Q: Which surface does this nanobody (VHH) cover on its target, a bacterial transcriptional regulator of the BlaI/MecI/CopY family?

Target: MEQLTKREEEVMNKFWEKGEATVKEIIATYPEPRPSRTAISTFVKFLVDKGFLGHKPAGNNGFIYYPLIEREEYCGNNLKNVVQRYFNNSIRGVISTLVRDRKMSDDEVQELINQVIEGNHQE

Starting binder: QVQLVESGGGLVQAGGSLRLSCAASGSLEGITFYGWYRQAPGKQRELVAAISIYGNTHYADSVKGRFTISRDNAKNTVYLQMNSLKPGDTAVYYCNLDISEEDGFETYWGQGTQVTVSS

Predicted starting complex, target first:
Amino acid sequence: MEQLTKREEEVMNKFWEKGEATVKEIIATYPEPRPSRTAISTFVKFLVDKGFLGHKPAGNNGFIYYPLIEREEYCGNNLKNVVQRYFNNSIRGVISTLVRDRKMSDDEVQELINQVIEGNHQE
Amino acid sequence: QVQLVESGGGLVQAGGSLRLSCAASGSLEGITFYGWYRQAPGKQRELVAAISIYGNTHYADSVKGRFTISRDNAKNTVYLQMNSLKPGDTAVYYCNLDISEEDGFETYWGQGTQVTVSS
Repeated sequence: MEQLTKREEEVMNKFWEKGEATVKEIIATYPEPRPSRTAISTFVKFLVDKGFLGHKPAGNNGFIYYPLIEREEYCGNNLKNVVQRYFNNSIRGVISTLVRDRKMSDDEVQELINQVIEGNHQE
Repeated sequence: QVQLVESGGGLVQAGGSLRLSCAASGSLEGITFYGWYRQAPGKQRELVAAISIYGNTHYADSVKGRFTISRDNAKNTVYLQMNSLKPGDTAVYYCNLDISEEDGFETYWGQGTQVTVSS
């Protein structure tokens, strides 16, 4: 899955909120002054090329765009990349870093572990 | 030049299953996604499912949980597994693909395959 630039993520978030939309409809979600049609169309094309958006005919020579990658999937992939790059896929390393950063006591860590285990059994 | 050939259509009783195939050939550089559409008599062609070149999928609400789109990259083939078929699924099914161009997209369509679901 390809990483999006900040501007691409901004536009993609509009699509995740709307579900399906035309470029005109996406422009309408911006406060004034609104971005140009050309600017939004360019980012939409980038998102299609990267596999984030599909499109279907709008019936007026334009297109309706829809997400091909859901927000949850994209966010989960970013988390995996951070774990891989900065923690060498070490879950212990991630947990140790978070425990230290939040200054969790041994009792708090144990309670969190117990809640996670209990939640998995209910699945 | 791109050619799309659908197969796997036919007559099936309600509750049954069919698997459609769509083989792509020709100049396939720049594909962004494949799609399956259907057109029932007297209705407009509607999107059924789409799959990106990365394997991400999108479904029409009317087929979610019953239909599965997939692809075989090595064979340049896309499939539509249709389960729990209903008479309302009767239509001509078309596959398509989009190829990215510098300033737009080029869409290619197959000739369609008939799916008929009897009650």

A: It lies across a helix bearing the target's Lys45, Val48 and Asp49, two strands bearing His55 and Tyr66, and loops that include Gly51, Leu68 and Ile69. Numbering runs sequentially along each chain, with no antibody scheme. All structures and outcomes here are computed predictions, and none comes from an experiment. Each mutant is built on the baseline, the best design so far, and compared with it.

Q: Can N56Q be regarded as beneficial for engaging the target?

A: No, it is predicted to be detrimental. The binder's Asn56, in CDR2, rests against the target's Ile69 and hydrogen bonds to its Glu73. Glutamine keeps the amide but holds it one carbon farther out, which may spoil the fit. The mutant has no reliable pose to confirm this.

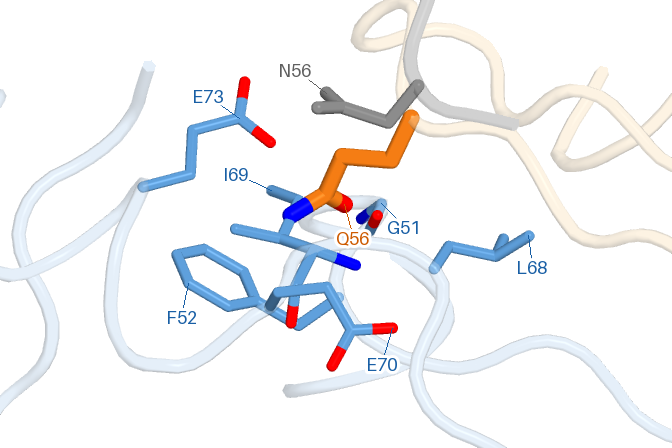
N56Q laid onto the baseline pose near the target's Ile69 and Glu73, with the old side chain gray, the new one orange and target residues blue. In every panel, a dashed line is a polar contact in that particular model; the text goes by what most predictions agree on, which may be fewer bonds.

Q: Is the effect of D103Y on affinity positive, negative or null?

A: Negative, by prediction. The binder's Asp103, in CDR3, only grazes the target's Lys45, and the tyrosine mutant finds no dependable placement. Losing a negative charge near a lysine could matter, as could adding a bulky ring, but so faint a contact settles neither.

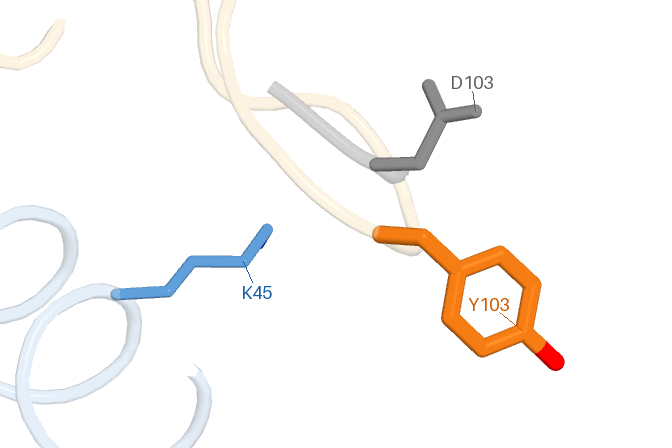
D103Y beside the target's Lys45.

Q: Is the T32Y mutant predicted to be the better binder?

A: No, it is predicted to be worse. The binder's Thr32, in CDR1, brushes Val48 and Asp49 on the target's helix. With tyrosine the docking becomes uncertain, perhaps because a space that holds a small side chain cannot take a ring.

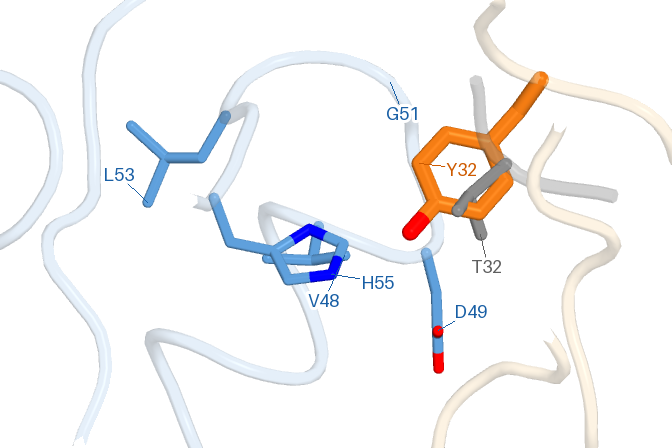
T32Y near the target's Val48, Asp49 and His55.

Q: Would S100K strengthen the binder's grip?

A: No, the modelled grip weakens. The binder's Ser100, in CDR3, hydrogen bonds to both Lys45 and Asp49 of the target, and a hydroxyl suits that pair because it can both accept and donate. Lysine might pair with the aspartate, but it is much longer and brings positive charge next to the target's lysine. No convincing pose emerges.

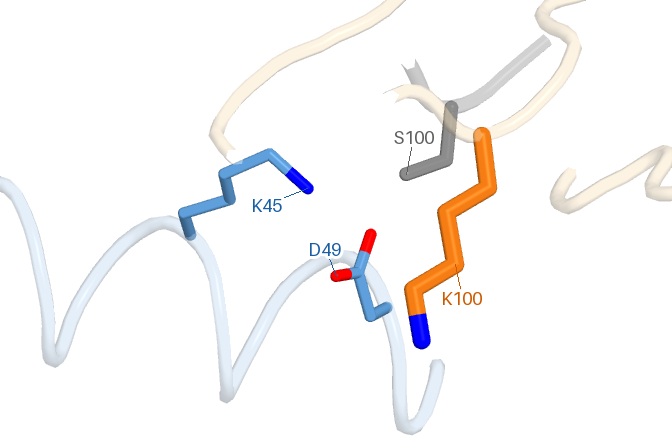
S100K laid onto the baseline pose by the target's Lys45 and Asp49.

Q: How do T57A and H58K together compare with the baseline?

A: The double mutant is predicted to outperform it and becomes the new baseline. In the binder's CDR2, Ala57 lightly touches the target's Leu68, as threonine did, and Lys58 takes over histidine's packing against the target's Tyr66. A flexible lysine chain can lie well along an aromatic face, but the contact partners are unchanged, and neither mutation can be credited alone.

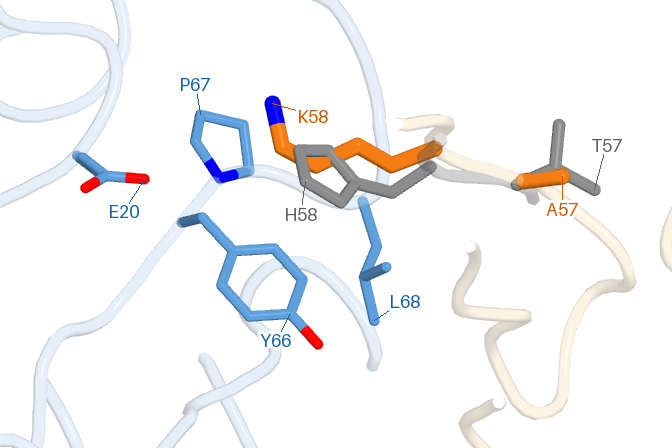
T57A and H58K near the target's Tyr66, Pro67 and Leu68.

Q: Can I53T be regarded as beneficial?

A: No, the prediction marks it as detrimental. The binder's Ile53, in CDR2, makes marginal contact with the target's Asp49, while threonine keeps no consistent contact at all. That small loss hardly explains the result; the larger nonpolar side chain may also support the loop's shape.

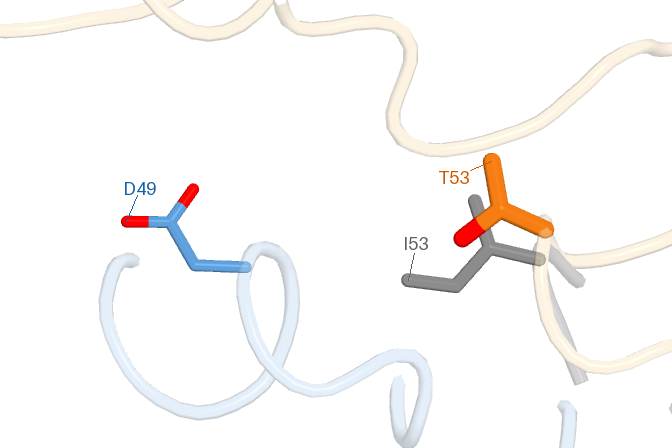
I53T beside the target's Asp49.

Q: Is the effect of Y54F positive, negative or null?

A: Strongly negative for predicted affinity. In the current baseline, the binder's Tyr54 in CDR2 lies against the target's Lys50 and Gly51, and hydrogen bonds to its Glu2 and the backbone of its Lys50. Phenylalanine keeps the ring without the hydroxyl, and the mutant has no trustworthy pose. One reading is that a ring here needs its polar tip to sit well.

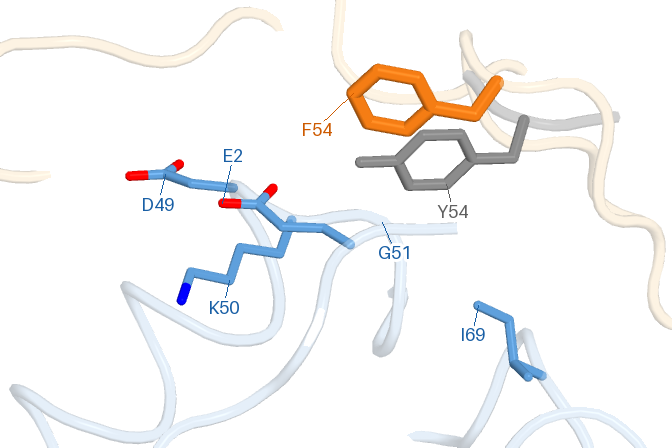
Y54F near the target's Glu2, Lys50 and Gly51.

Q: Is the mutant with Y54I and D103Q predicted to be the better binder?

A: No, it is predicted to be comparable, and the baseline stays. The binder's Ile54 gives up tyrosine's hydrogen bonds and just skims the target's Lys50 and Ile69, while its Gln103 grazes the target's Lys45 as aspartate did. So neither the hydroxyl at 54 nor the charge at 103 seems indispensable, although one mutation could be offsetting the other.

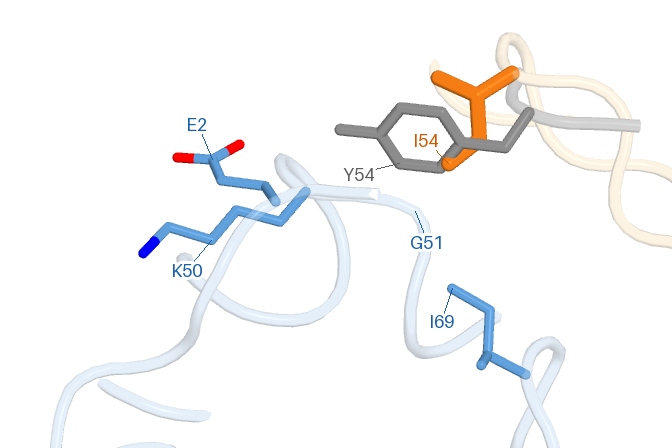
Y54I near the target's Glu2, Lys50, Gly51 and Ile69.

Q: Would S100T strengthen the grip?

A: No, it is expected to weaken it. Threonine retains the hydroxyl with which the binder's Ser100 bridges the target's Lys45 and Asp49, yet the mutant cannot be placed with confidence. Its extra methyl may crowd the site or turn the hydroxyl away. Together with the lysine result, this suggests little room beyond serine.

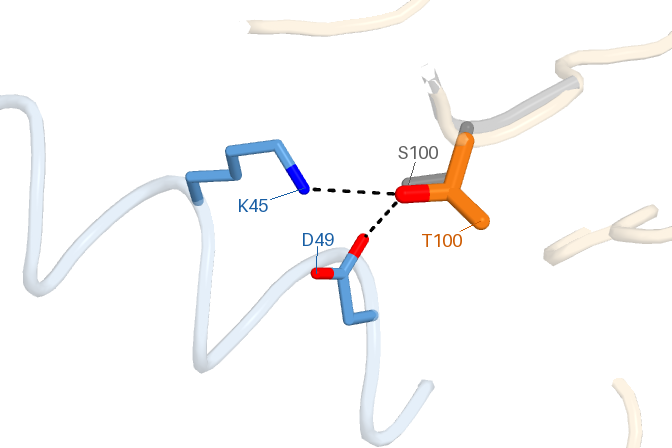
S100T beside the target's Lys45 and Asp49.

Q: How does K58R compare with the baseline?

A: It probably outperforms it in the models, and it is carried forward. The binder's Arg58 still lies against the target's Tyr66 and adds a hydrogen bond to the backbone of the target's Pro67. The binder's Asn56 also gains packing with the target's Leu68. Arginine's flat guanidinium group, rich in hydrogen bond donors, plausibly suits an aromatic ring with a backbone carbonyl next door.

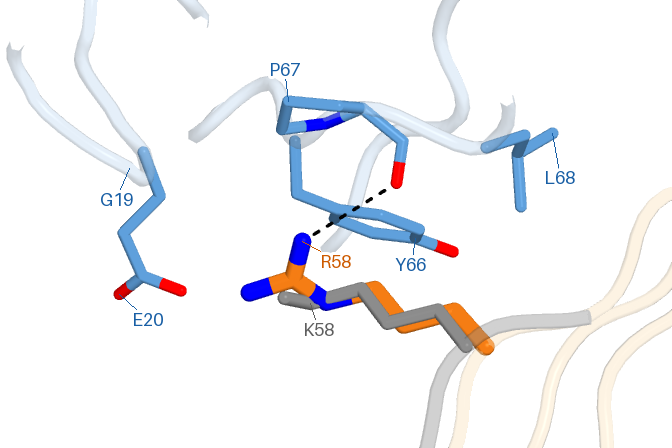
K58R near the target's Tyr66, Pro67 and Leu68.

Q: Can E101I be regarded as beneficial?

A: No, it is predicted to be highly detrimental. The binder's Glu101, in CDR3, hydrogen bonds to the target's Lys45 through its own backbone, which isoleucine could in principle do too. Yet the mutant has no settled pose. A branched side chain may alter the loop's shape, or the negative charge may be missed near that lysine.

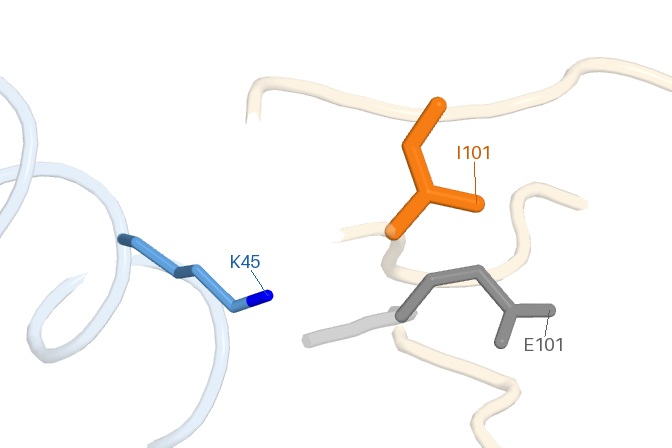
E101I beside the target's Lys45.

Q: Is the effect of A57D positive, negative or null?

A: The computed effect is strongly negative. The binder's Ala57 has only a glancing contact with the target's Leu68, and aspartate leaves the docking unresolved. That contact does not explain so large a drop, though a charge may disturb this stretch of CDR2, where the neutral threonine and alanine are both accommodated.

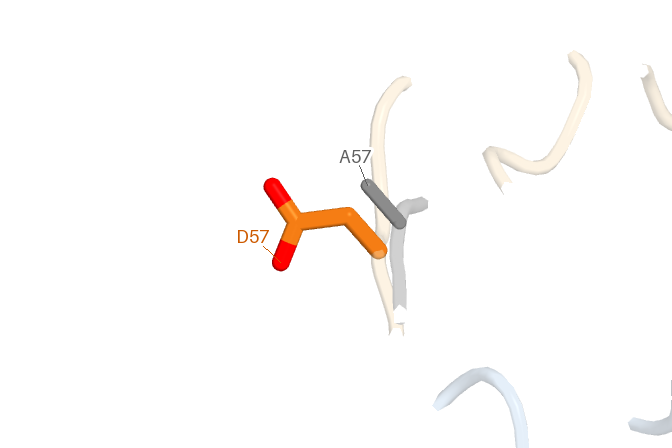
A57D, with no target residue close enough to be drawn.

Q: Is the N56W mutant predicted to be the better binder?

A: No, it is predicted to be far worse. The binder's Asn56 nestles against the target's Leu68 and Ile69. Tryptophan keeps Ile69 and reaches the target's Met1, but loses Leu68. Since glutamine also fared worse, the position seems to favor a short side chain that lets CDR2 sit close.

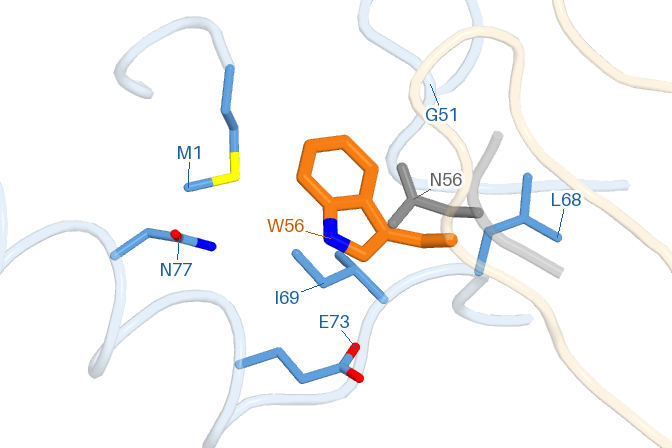
N56W near the target's Met1, Leu68 and Ile69.

Q: Would R58W strengthen the grip?

A: No, the predicted grip weakens sharply. Tryptophan could in principle stack on the target's Tyr66, but the mutant yields no credible pose. Its rigid double ring probably cannot copy the way the binder's Arg58 both covers that tyrosine and reaches the backbone of the target's Pro67.

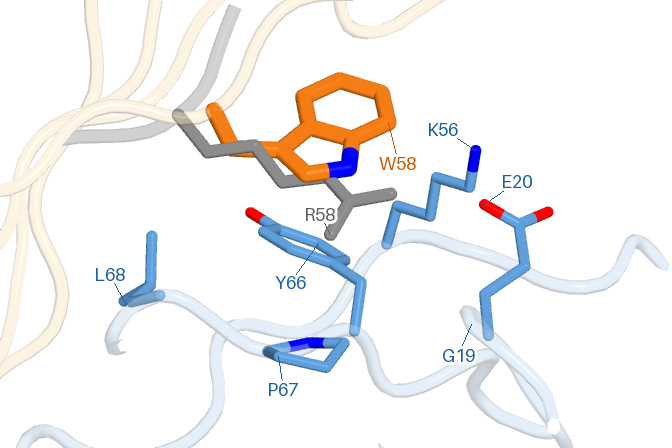
R58W near the target's Tyr66 and Pro67.

Q: How does F33T compare with the baseline?

A: It is expected to underperform. The binder's Phe33, in CDR1, presses against the target's Val48, Gly54 and His55, whereas threonine makes no lasting contact. Glycine has no side chain, so it leaves a shallow patch that a ring can cover and threonine is probably too short to reach.

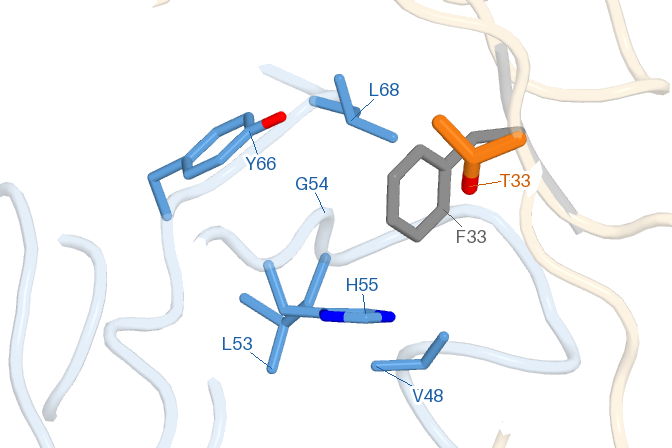
F33T near the target's Val48, Gly54 and His55.

Q: Can R58G be regarded as beneficial?

A: No, it is modelled as very detrimental. Glycine removes the side chain with which the binder's Arg58 meets the target's Tyr66 and Pro67, and may loosen the binder's backbone too. Its pose is uncertain. With tryptophan also faring badly, the position appears to need both reach and a suitable shape.

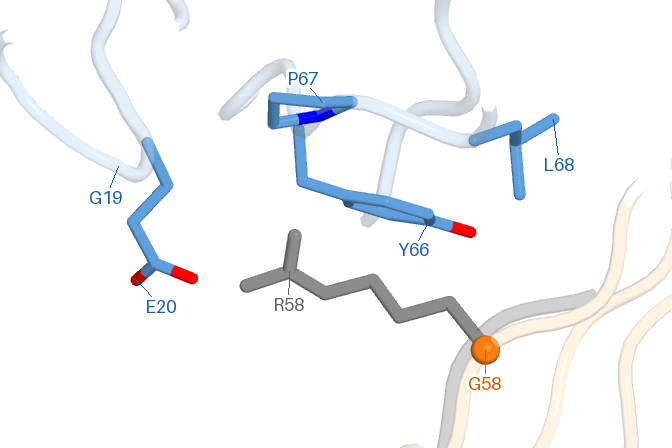
R58G laid onto the baseline pose near the target's Tyr66 and Pro67.

Q: Is the effect of F105Y positive, negative or null?

A: Negative, according to the prediction. At the binder's position 105 in CDR3, both rings sit against the target's Lys45, Val48 and His55, so the contacts do not explain the loss. The added hydroxyl may be partly buried without a hydrogen bond partner.

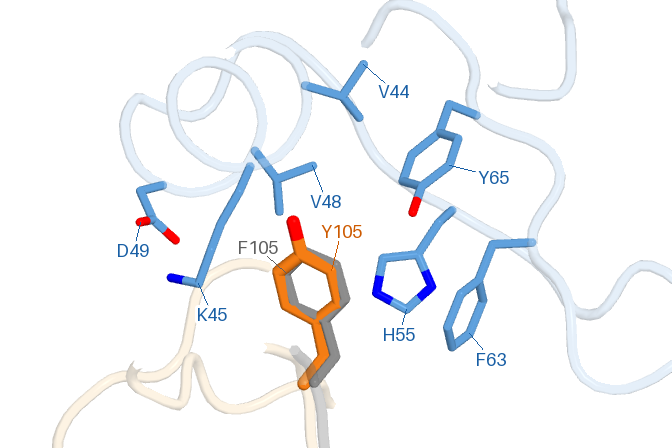
F105Y among the target's Lys45, Val48, His55, Phe63 and Tyr65.

Q: Is the D98N mutant predicted to be the better binder?

A: Yes, it is predicted to be better, and it becomes the baseline. In CDR3, the binder's Asn98 stays against the target's His55 but loses aspartate's hydrogen bond to it. Over in CDR2, the binder's Asn56 gains a hydrogen bond to the backbone of the target's Gly51, and its Ala57 pairs backbone to backbone with the target's Leu68. A neutral amide may be easier to bury than a carboxylate, letting the whole binder settle differently.

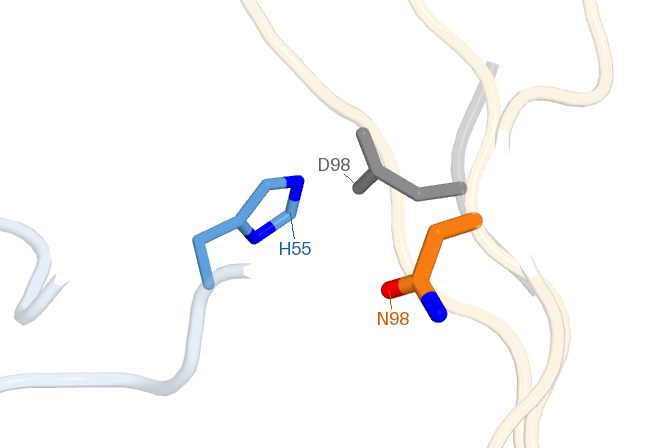
D98N beside the target's His55.

Q: Which design is best overall?

A: The one carrying T57A, H58R and D98N relative to the start. It is predicted to bind far better than the starting binder, with moderate confidence in the modelled interface.

Final binder: QVQLVESGGGLVQAGGSLRLSCAASGSLEGITFYGWYRQAPGKQRELVAAISIYGNARYADSVKGRFTISRDNAKNTVYLQMNSLKPGDTAVYYCNLNISEEDGFETYWGQGTQVTVSS

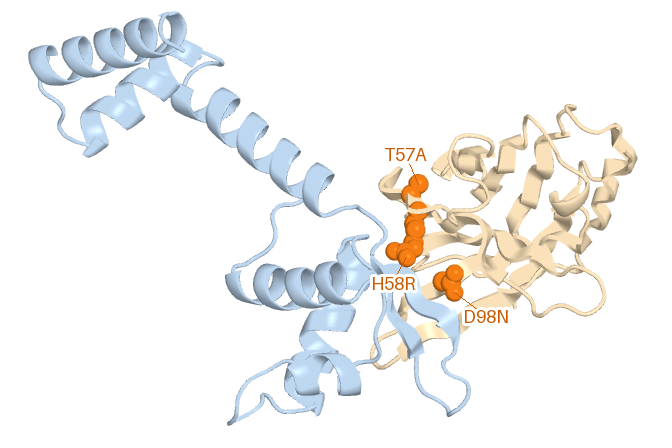
The final complex, with the target pale blue, the binder pale orange and side chains that differ from the start as orange spheres.

Q: What does this target want from a binder?

A: The predictions favor phenylalanine at binder positions 33 and 105, covering the surface around the target's Val48, Gly54 and His55, with neutral Asn98 against that histidine. At the target's Lys45 and Asp49, they favor the binder's small Ser100, with Glu101 kept beside it.

Along the target's Tyr66 to Ile69, they favor a compact Asn56, a small uncharged residue at 57 and Arg58 in the binder, combining packing with hydrogen bonds to the target's backbone. The binder's framework Leu47 and CDR2 Ala50 also meet that tyrosine, but are untested. The binder's Tyr54 covers the target's Lys50 and Gly51; isoleucine there is comparable alongside Gln103, while phenylalanine fares much worse.

The predictions disfavor extra bulk at binder positions 32, 56, 100 and 103, threonine at 33 or 53, aspartate at 57, tryptophan or glycine at 58, isoleucine at 101 and a hydroxyl on the ring at 105.